# Shaping a minibinder against a KfrA domain protein

A leucine midway along the target's long C-terminal helix lies beneath a cluster of binder side chains. The starting minibinder, 79 residues long, covers this helix and also reaches a second surface in the target's N-terminal region. The target is a KfrA N-terminal DNA-binding domain-containing protein from Tolumonas. All structures and binding changes here are computed from modelled interfaces, and none is measured.

Target sequence: MDEIFRIANQLAANGQPPSTALVKARLRQPVPMATLITAIQRWKQDPEAYKSLGFPGTADAESSAAPQPASPEDQLEMLQRQVEQLQQQVTMLAKRVSLLEQLG

Starting binder: SNMSREEFLREVEAHRRFFEENPEDLRFYVGILREHPEWARYAMRAAKLYLRDPEKMGLPEETLAALLILYTVAKMMQQ

A model of the two together, with the target as the first chain:
Amino acid sequence: MDEIFRIANQLAANGQPPSTALVKARLRQPVPMATLITAIQRWKQDPEAYKSLGFPGTADAESSAAPQPASPEDQLEMLQRQVEQLQQQVTMLAKRVSLLEQLG
Amino acid sequence: SNMSREEFLREVEAHRRFFEENPEDLRFYVGILREHPEWARYAMRAAKLYLRDPEKMGLPEETLAALLILYTVAKMMQQ
Repeated sequence: MDEIFRIANQLAANGQPPSTALVKARLRQPVPMATLITAIQRWKQDPEAYKSLGFPGTADAESSAAPQPASPEDQLEMLQRQVEQLQQQVTMLAKRVSLLEQLG
Repeated sequence: SNMSREEFLREVEAHRRFFEENPEDLRFYVGILREHPEWARYAMRAAKLYLRDPEKMGLPEETLAALLILYTVAKMMQQ
């Protein structure tokens, strides 16, 4: 996800190693946690590969600096959605595993 | 995805380091696996198959990302 890499570039330029918390605070749209972790780890393995992407918000100010806090109901719904997305992936994983175990 | 055995192990190690540096994220997935211990067992089985013959797994990118997380966290919980 290019936006994640741009945020990681910005955080690194500010002397802060990217973390899921810092990147999520700057994201405008929610992303799956699995995608976020994978992107941050890939960035950390080779930050130079992503420098050409630049920084986020070239036209916008640092609007993520003070995101409106989500209500407790919004935070719960977001977490439930993340768990539901993970459940979908586990279901797909379980089907693939069962198929391959039957074949050999 | 056609991640090789070596690439898969490298990603698992990277995820382990990530969770060591980010305990909030680790606690989130530990909590999920305590509520769904069968998910940890599926991840362990899938990783075993992946390491034996990665070309046969053919997982979508999102599913492989979930496997990396769940397998890594499950292994960390066993230590």

Each step makes one or more swaps in the best design so far and is compared with it. Swaps always refer to binder residues.

## Binder helices 1 to 3 across both surfaces

Step 1 combines A14→Q, W39→F and E62→N, and is predicted to leave binding about unchanged. F39 rests on the target's L86, Q87 and V90 just as tryptophan does, so a smaller ring seems able to cover this patch. Q14 and N62 gain hydrogen bonds to the target's Q45 and T35, without a net benefit. The starting design stays.

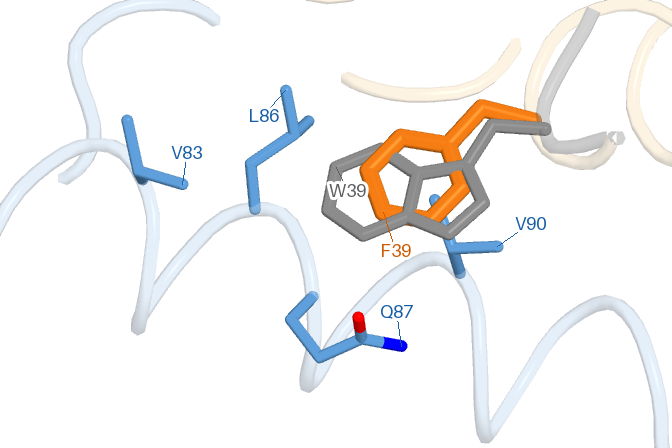
W39→F beside target V83, L86, Q87 and V90, with the old side chain in gray, the new one in orange and target residues in blue. These views use one predicted model apiece and draw its polar contacts as dashes; the text follows the consensus of the predictions, so the two can differ.

Step 2, with E21→L, F28→Y and R45→L, sharply reduces predicted affinity. Before the swaps, E21 and R45 form salt bridges with the target's K44 and E101, and F28 touches its L79. Losing both charges may be costly, but the variant cannot be placed reliably and no swap can be singled out.

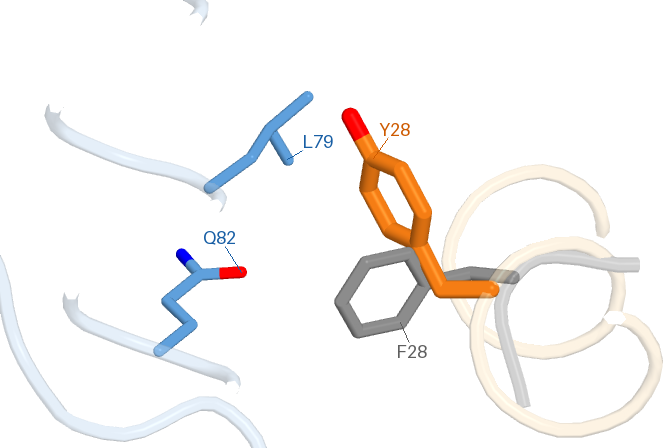
F28→Y near target L79 and Q82, with the variant laid onto the earlier pose.

In step 3, F18→R brings a decline in predicted affinity. On helix 1, F18 lies against the target's T20, I37, I40 and Q41. Arginine finds no lasting contact, the binder shifts, and its D25 loses a hydrogen bond to the target's T20. A charged side chain probably suits this partly hydrophobic patch poorly.

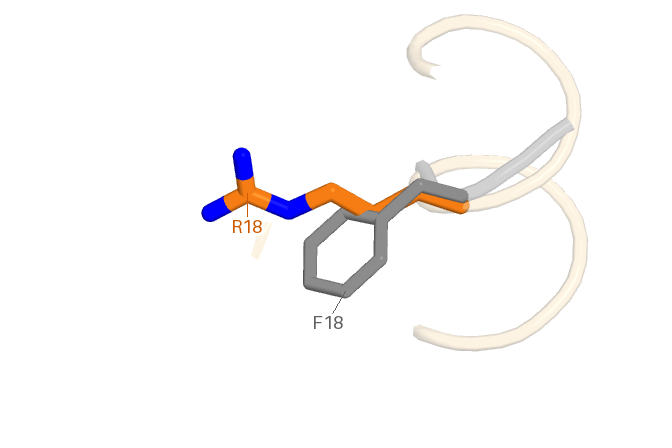
F18→R, with the old binder laid onto the new pose and no target residue near enough to draw.

Step 4 is Y29→W, which according to the model probably lowers affinity. Y29, on helix 2, bridges the two surfaces by touching the target's M33, I37 and L86. The larger indole may not fit between them, though the variant's placement is too uncertain to confirm this.

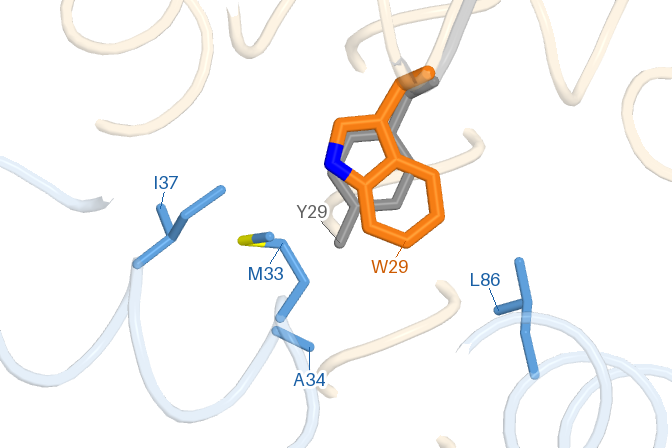
Y29→W among target M33, A34, I37 and L86.

After R45→K in step 5, predicted affinity stands level with the best design so far. Although the binder shifts, lysine on helix 3 keeps both the contact with the target's V97 and the salt bridge to its E101. Either long, positive side chain appears to serve.

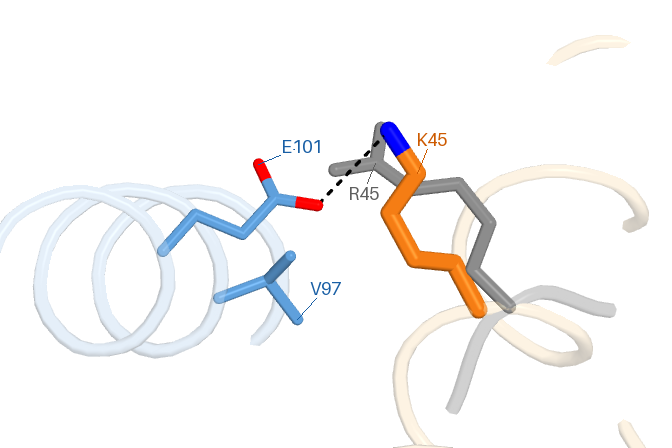
R45→K beside target V97 and E101.

The F18→L variant of step 6 comes out even in predicted affinity. Of the ring's target partners, leucine keeps only Q41. Set beside the arginine result, this suggests that the position tolerates reduced contact more readily than a charge. None of these swaps is kept.

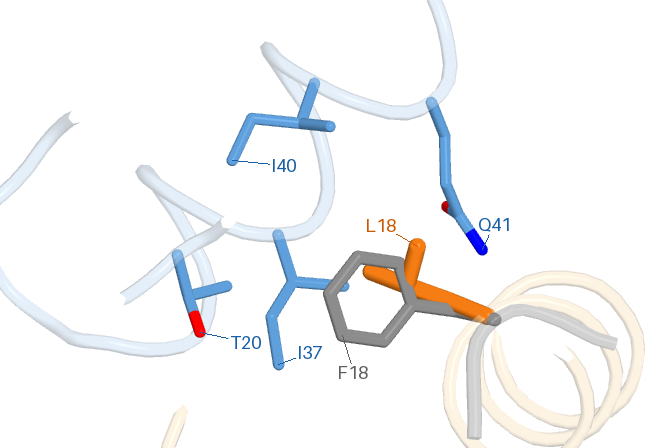
F18→L near target T20, I37, I40 and Q41.

## The cover over the target's long helix

Step 7, E62→G, is expected to leave the binder much as it was. E62, early in helix 4, only grazes the target's Q89, and so does glycine. The binder's M57 loses a backbone hydrogen bond to the target's R96, at no evident cost.

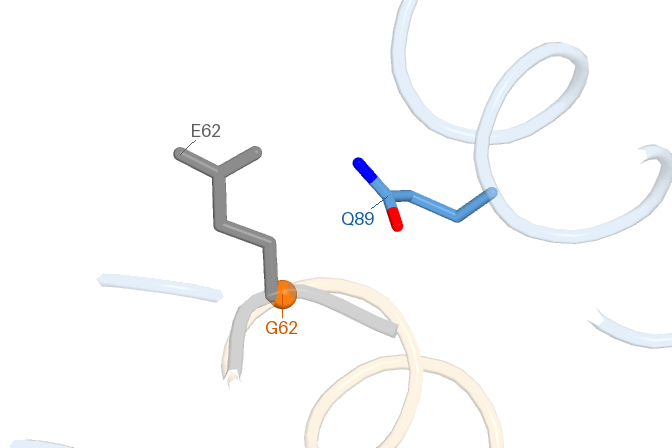
E62→G near target Q89.

In step 8, E62→D is an affinity-neutral change in the model. The shorter acid forms a hydrogen bond to the target's T35, as asparagine does in step 1. Such a bond may simply replace one with water, which would explain the lack of gain.

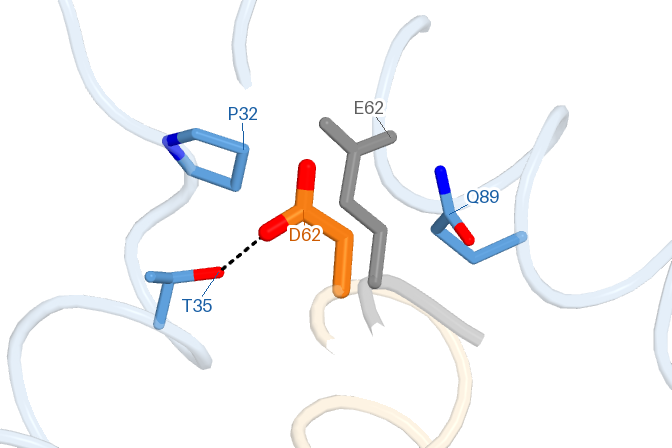
E62→D near target P32, T35 and Q89.

Step 9 brings together Y29→N, R45→F and K56→P, and predicted affinity declines steeply. The swaps remove the ring that bridges the two surfaces and the charge that pairs with the target's E101. They also put a rigid proline where the binder's backbone bonds to the target's R96. Any of these could matter, and no dependable complex emerges to tell them apart.

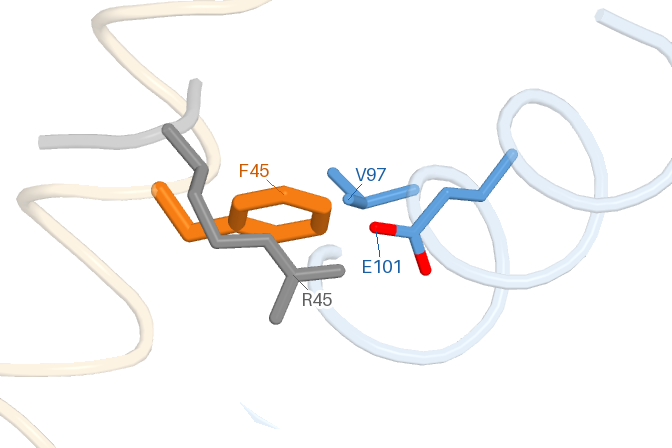
R45→F beside target V97 and E101.

By the model's estimate, A43→G in step 10 probably does not alter affinity. A43, in helix 3, just brushes the target's L93, and glycine makes no stable contact. The binder's A46 also loses touch with L93, so the edge of this cluster seems to have some slack.

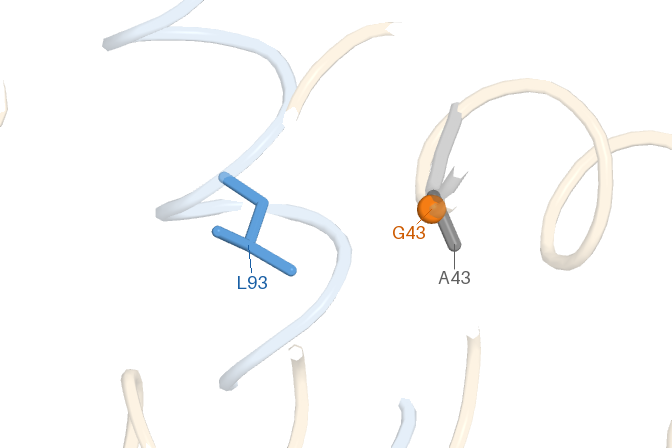
A43→G near target L93.

With P60→W in step 11, computed affinity stays level. The loop proline rests on the target's M92, while the much larger tryptophan hardly reaches it. Added bulk evidently brings no added packing here.

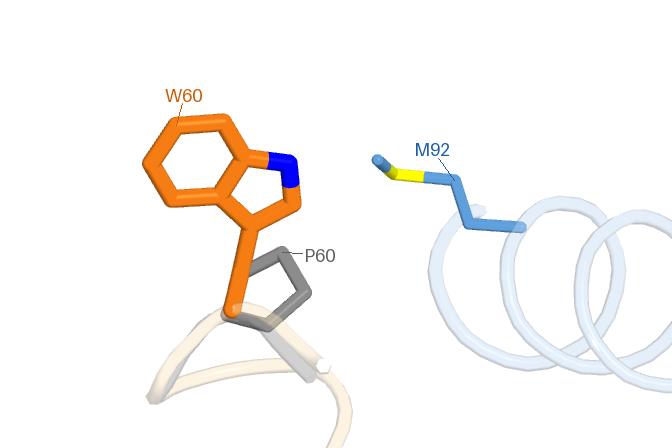
P60→W near target M92.

Step 12, combining F28→Y, P60→G and E62→D, also comes out even in the prediction. Y28 keeps the contact with the target's L79, G60 gives up M92, and D62 leans on Q89. Tyrosine is tolerated here, which makes the other swaps of step 2 likelier causes of that loss. The starting design remains the best design so far.

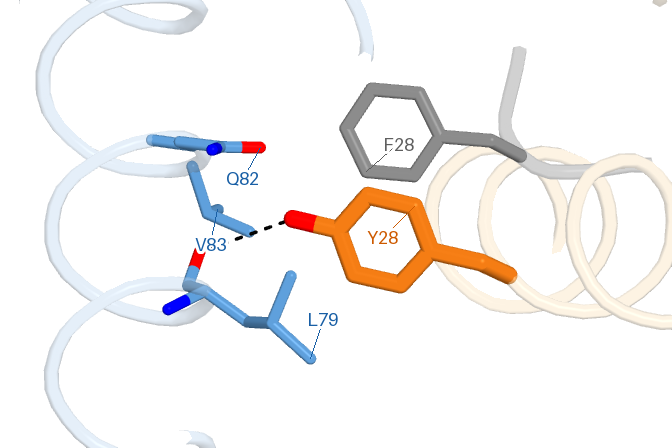
F28→Y near target L79, Q82 and V83.

## Binder helix 1 and the target's N-terminal surface

In step 13, A14→E, H15→Q and L59→F are predicted to make a far better binder. A14 and H15 scarcely reach the target. In the variant the binder shifts, and E14 forms hydrogen bonds to the side chain and backbone of the target's T20, plus a salt bridge to its K44. Q15 also bonds to T20 and lies against the target's M33 and I37. In the loop, F59 keeps leucine's contacts with the target's L93 and R96.

Longer reach and new polar partners on helix 1 offer a plausible explanation, but no swap is tested alone. All three are carried forward.

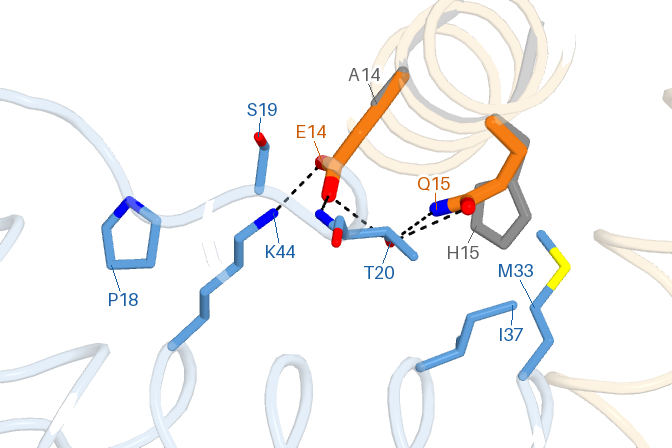
A14→E and H15→Q near target S19, T20, M33, I37 and K44, with the old binder laid onto the new pose.

Step 14 applies F18→L, W39→A and L68→V, a strongly affinity-reducing combination in the model. F18 now sits on the target's T20, A21, K24 and M33, while L68 only skims its I37 and Q41. Alanine at 39 removes the ring covering the target's L86, Q87 and V90, making it a natural suspect. However, the variant has no trustworthy placement, and the earlier tolerance of L18 may not hold in this pose.

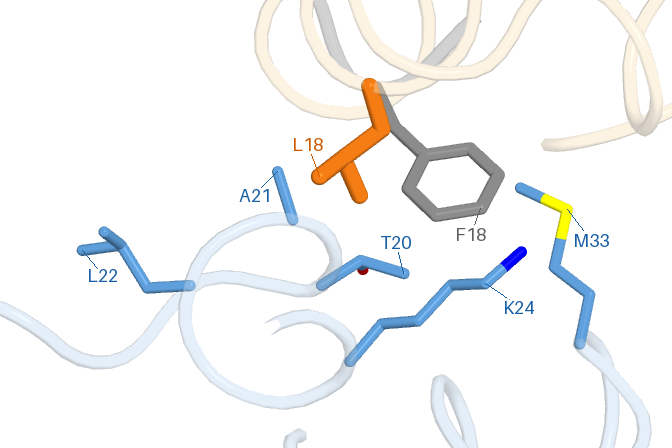
F18→L near target T20, A21, K24 and M33, with the variant laid onto the earlier pose.

For N22→G, A46→V and A66→E in step 15, the prediction is a large decline. G22 loses the contact with the target's K24, and V46 reaches its V97 as well as L93. E66 trades alanine's contact with the target's Q89 for A34 and L86, placing a charge against nonpolar side chains. That mismatch, or crowding by valine, could explain the loss. The binder's E14 also loses a hydrogen bond to the target's T20.

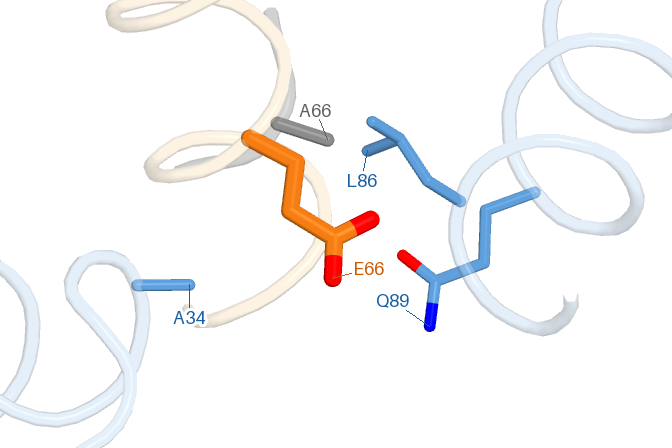
A66→E among target A34, L86 and Q89.

Step 16 is F18→Y, which the model says probably boosts affinity. The ring leaves the target's T20, A21, K24 and M33 for P32 and T35, and forms a hydrogen bond to the backbone of its M1. Tyrosine can both pack and bond through its hydroxyl, which may favor this arrangement.

Helix 1 moves with it. The binder's E14 now rests on the target's P32, and its E11 exchanges a salt bridge with K44 for a hydrogen bond to the M33 backbone. The gain belongs to this swap, though not necessarily to any one contact. Y18 is carried forward.

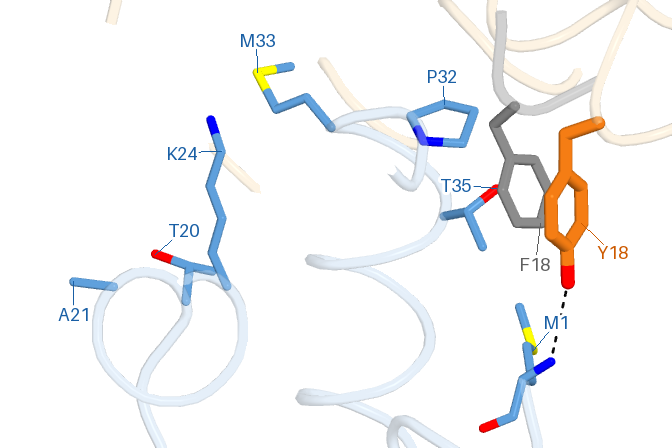
F18→Y with target M1, T20, A21, K24, P32, M33 and T35.

## Packing along the target's L79 to E101

After I32→V, R45→Y and E62→Y in step 17, predicted affinity falls below that of the best design so far. The shorter V32 keeps the target's L86 but loses V83. Y45 replaces the salt bridge to the target's E101 with a hydrogen bond, and Y62 still touches its Q41 but no longer bonds to it. Each loss could contribute, and the swaps are dropped.

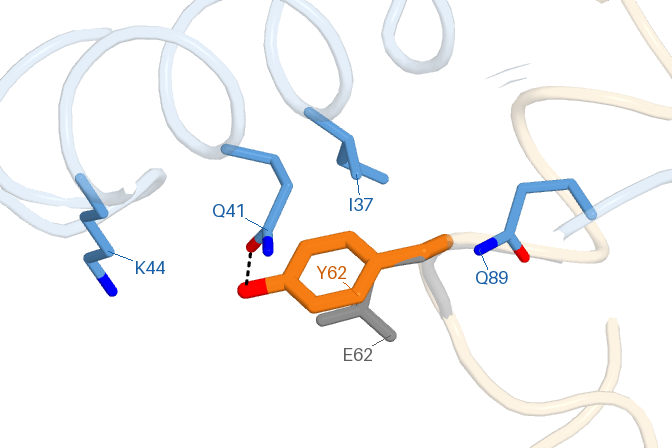
E62→Y near target I37, Q41, K44 and Q89.

The step 18 variant, with F28→W, A46→W and A66→L, comes out far behind in predicted affinity. F28 lies on the target's L79 and V83, A46 on L93, and A66 on Q89. Every swap adds bulk against the long helix, so crowding is plausible, but the model finds no convincing complex in which to check it.

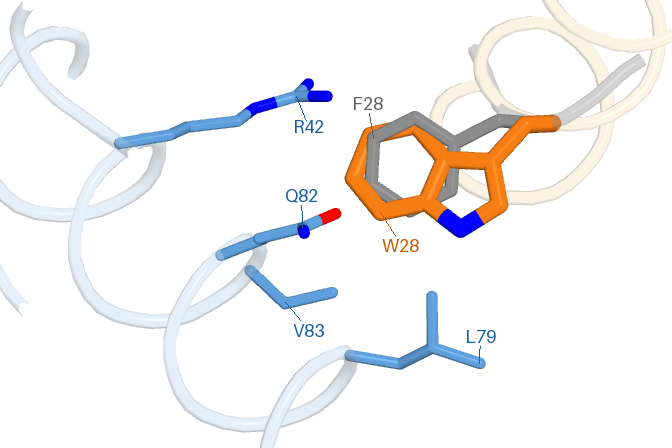
F28→W near target R42, L79, Q82 and V83, with the variant laid onto the earlier pose.

## What this target asks of a binder

The best design overall carries A14→E, H15→Q, F18→Y and L59→F. It is predicted to bind far better than the start, with a confidently modelled interface.

Final binder: SNMSREEFLREVEEQRRYFEENPEDLRFYVGILREHPEWARYAMRAAKLYLRDPEKMGFPEETLAALLILYTVAKMMQQ

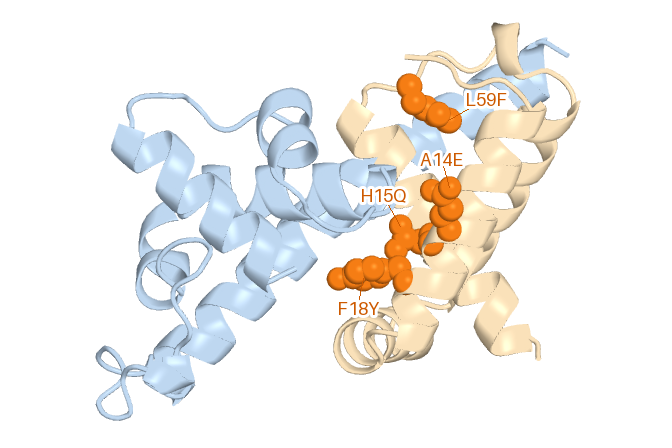
The final complex, with the target in pale blue, the binder in pale orange and side chains that differ from the start as orange spheres.

The predictions favor a close, largely hydrophobic cover for the target's long helix. Binder F28, I32 and L70 cover the target's L79 to L86 stretch, and an aromatic ring at 39 spans L86, Q87 and V90. Binder A46, F59, T63 and L67 surround the target's L93, while arginine or lysine at 45 pairs with E101. Binder Y29 touches the target's L86 and, in the final design, bonds to its R42.

On the N-terminal surface, the predictions favor side chains on helix 1 that can both pack and form hydrogen bonds. Binder E14, Q15 and Y18 gather around the target's P32 and T35, with only tyrosine's benefit shown separately. Binder positions 43, 60 and 62 are permissive in the starting pose.

The predictions argue against arginine at binder position 18 and tryptophan at 29. Less certainly, since these swaps come only in groups, they discourage removing the ring at 39, removing the positive charge at 45, and enlarging the alanines at 46 and 66.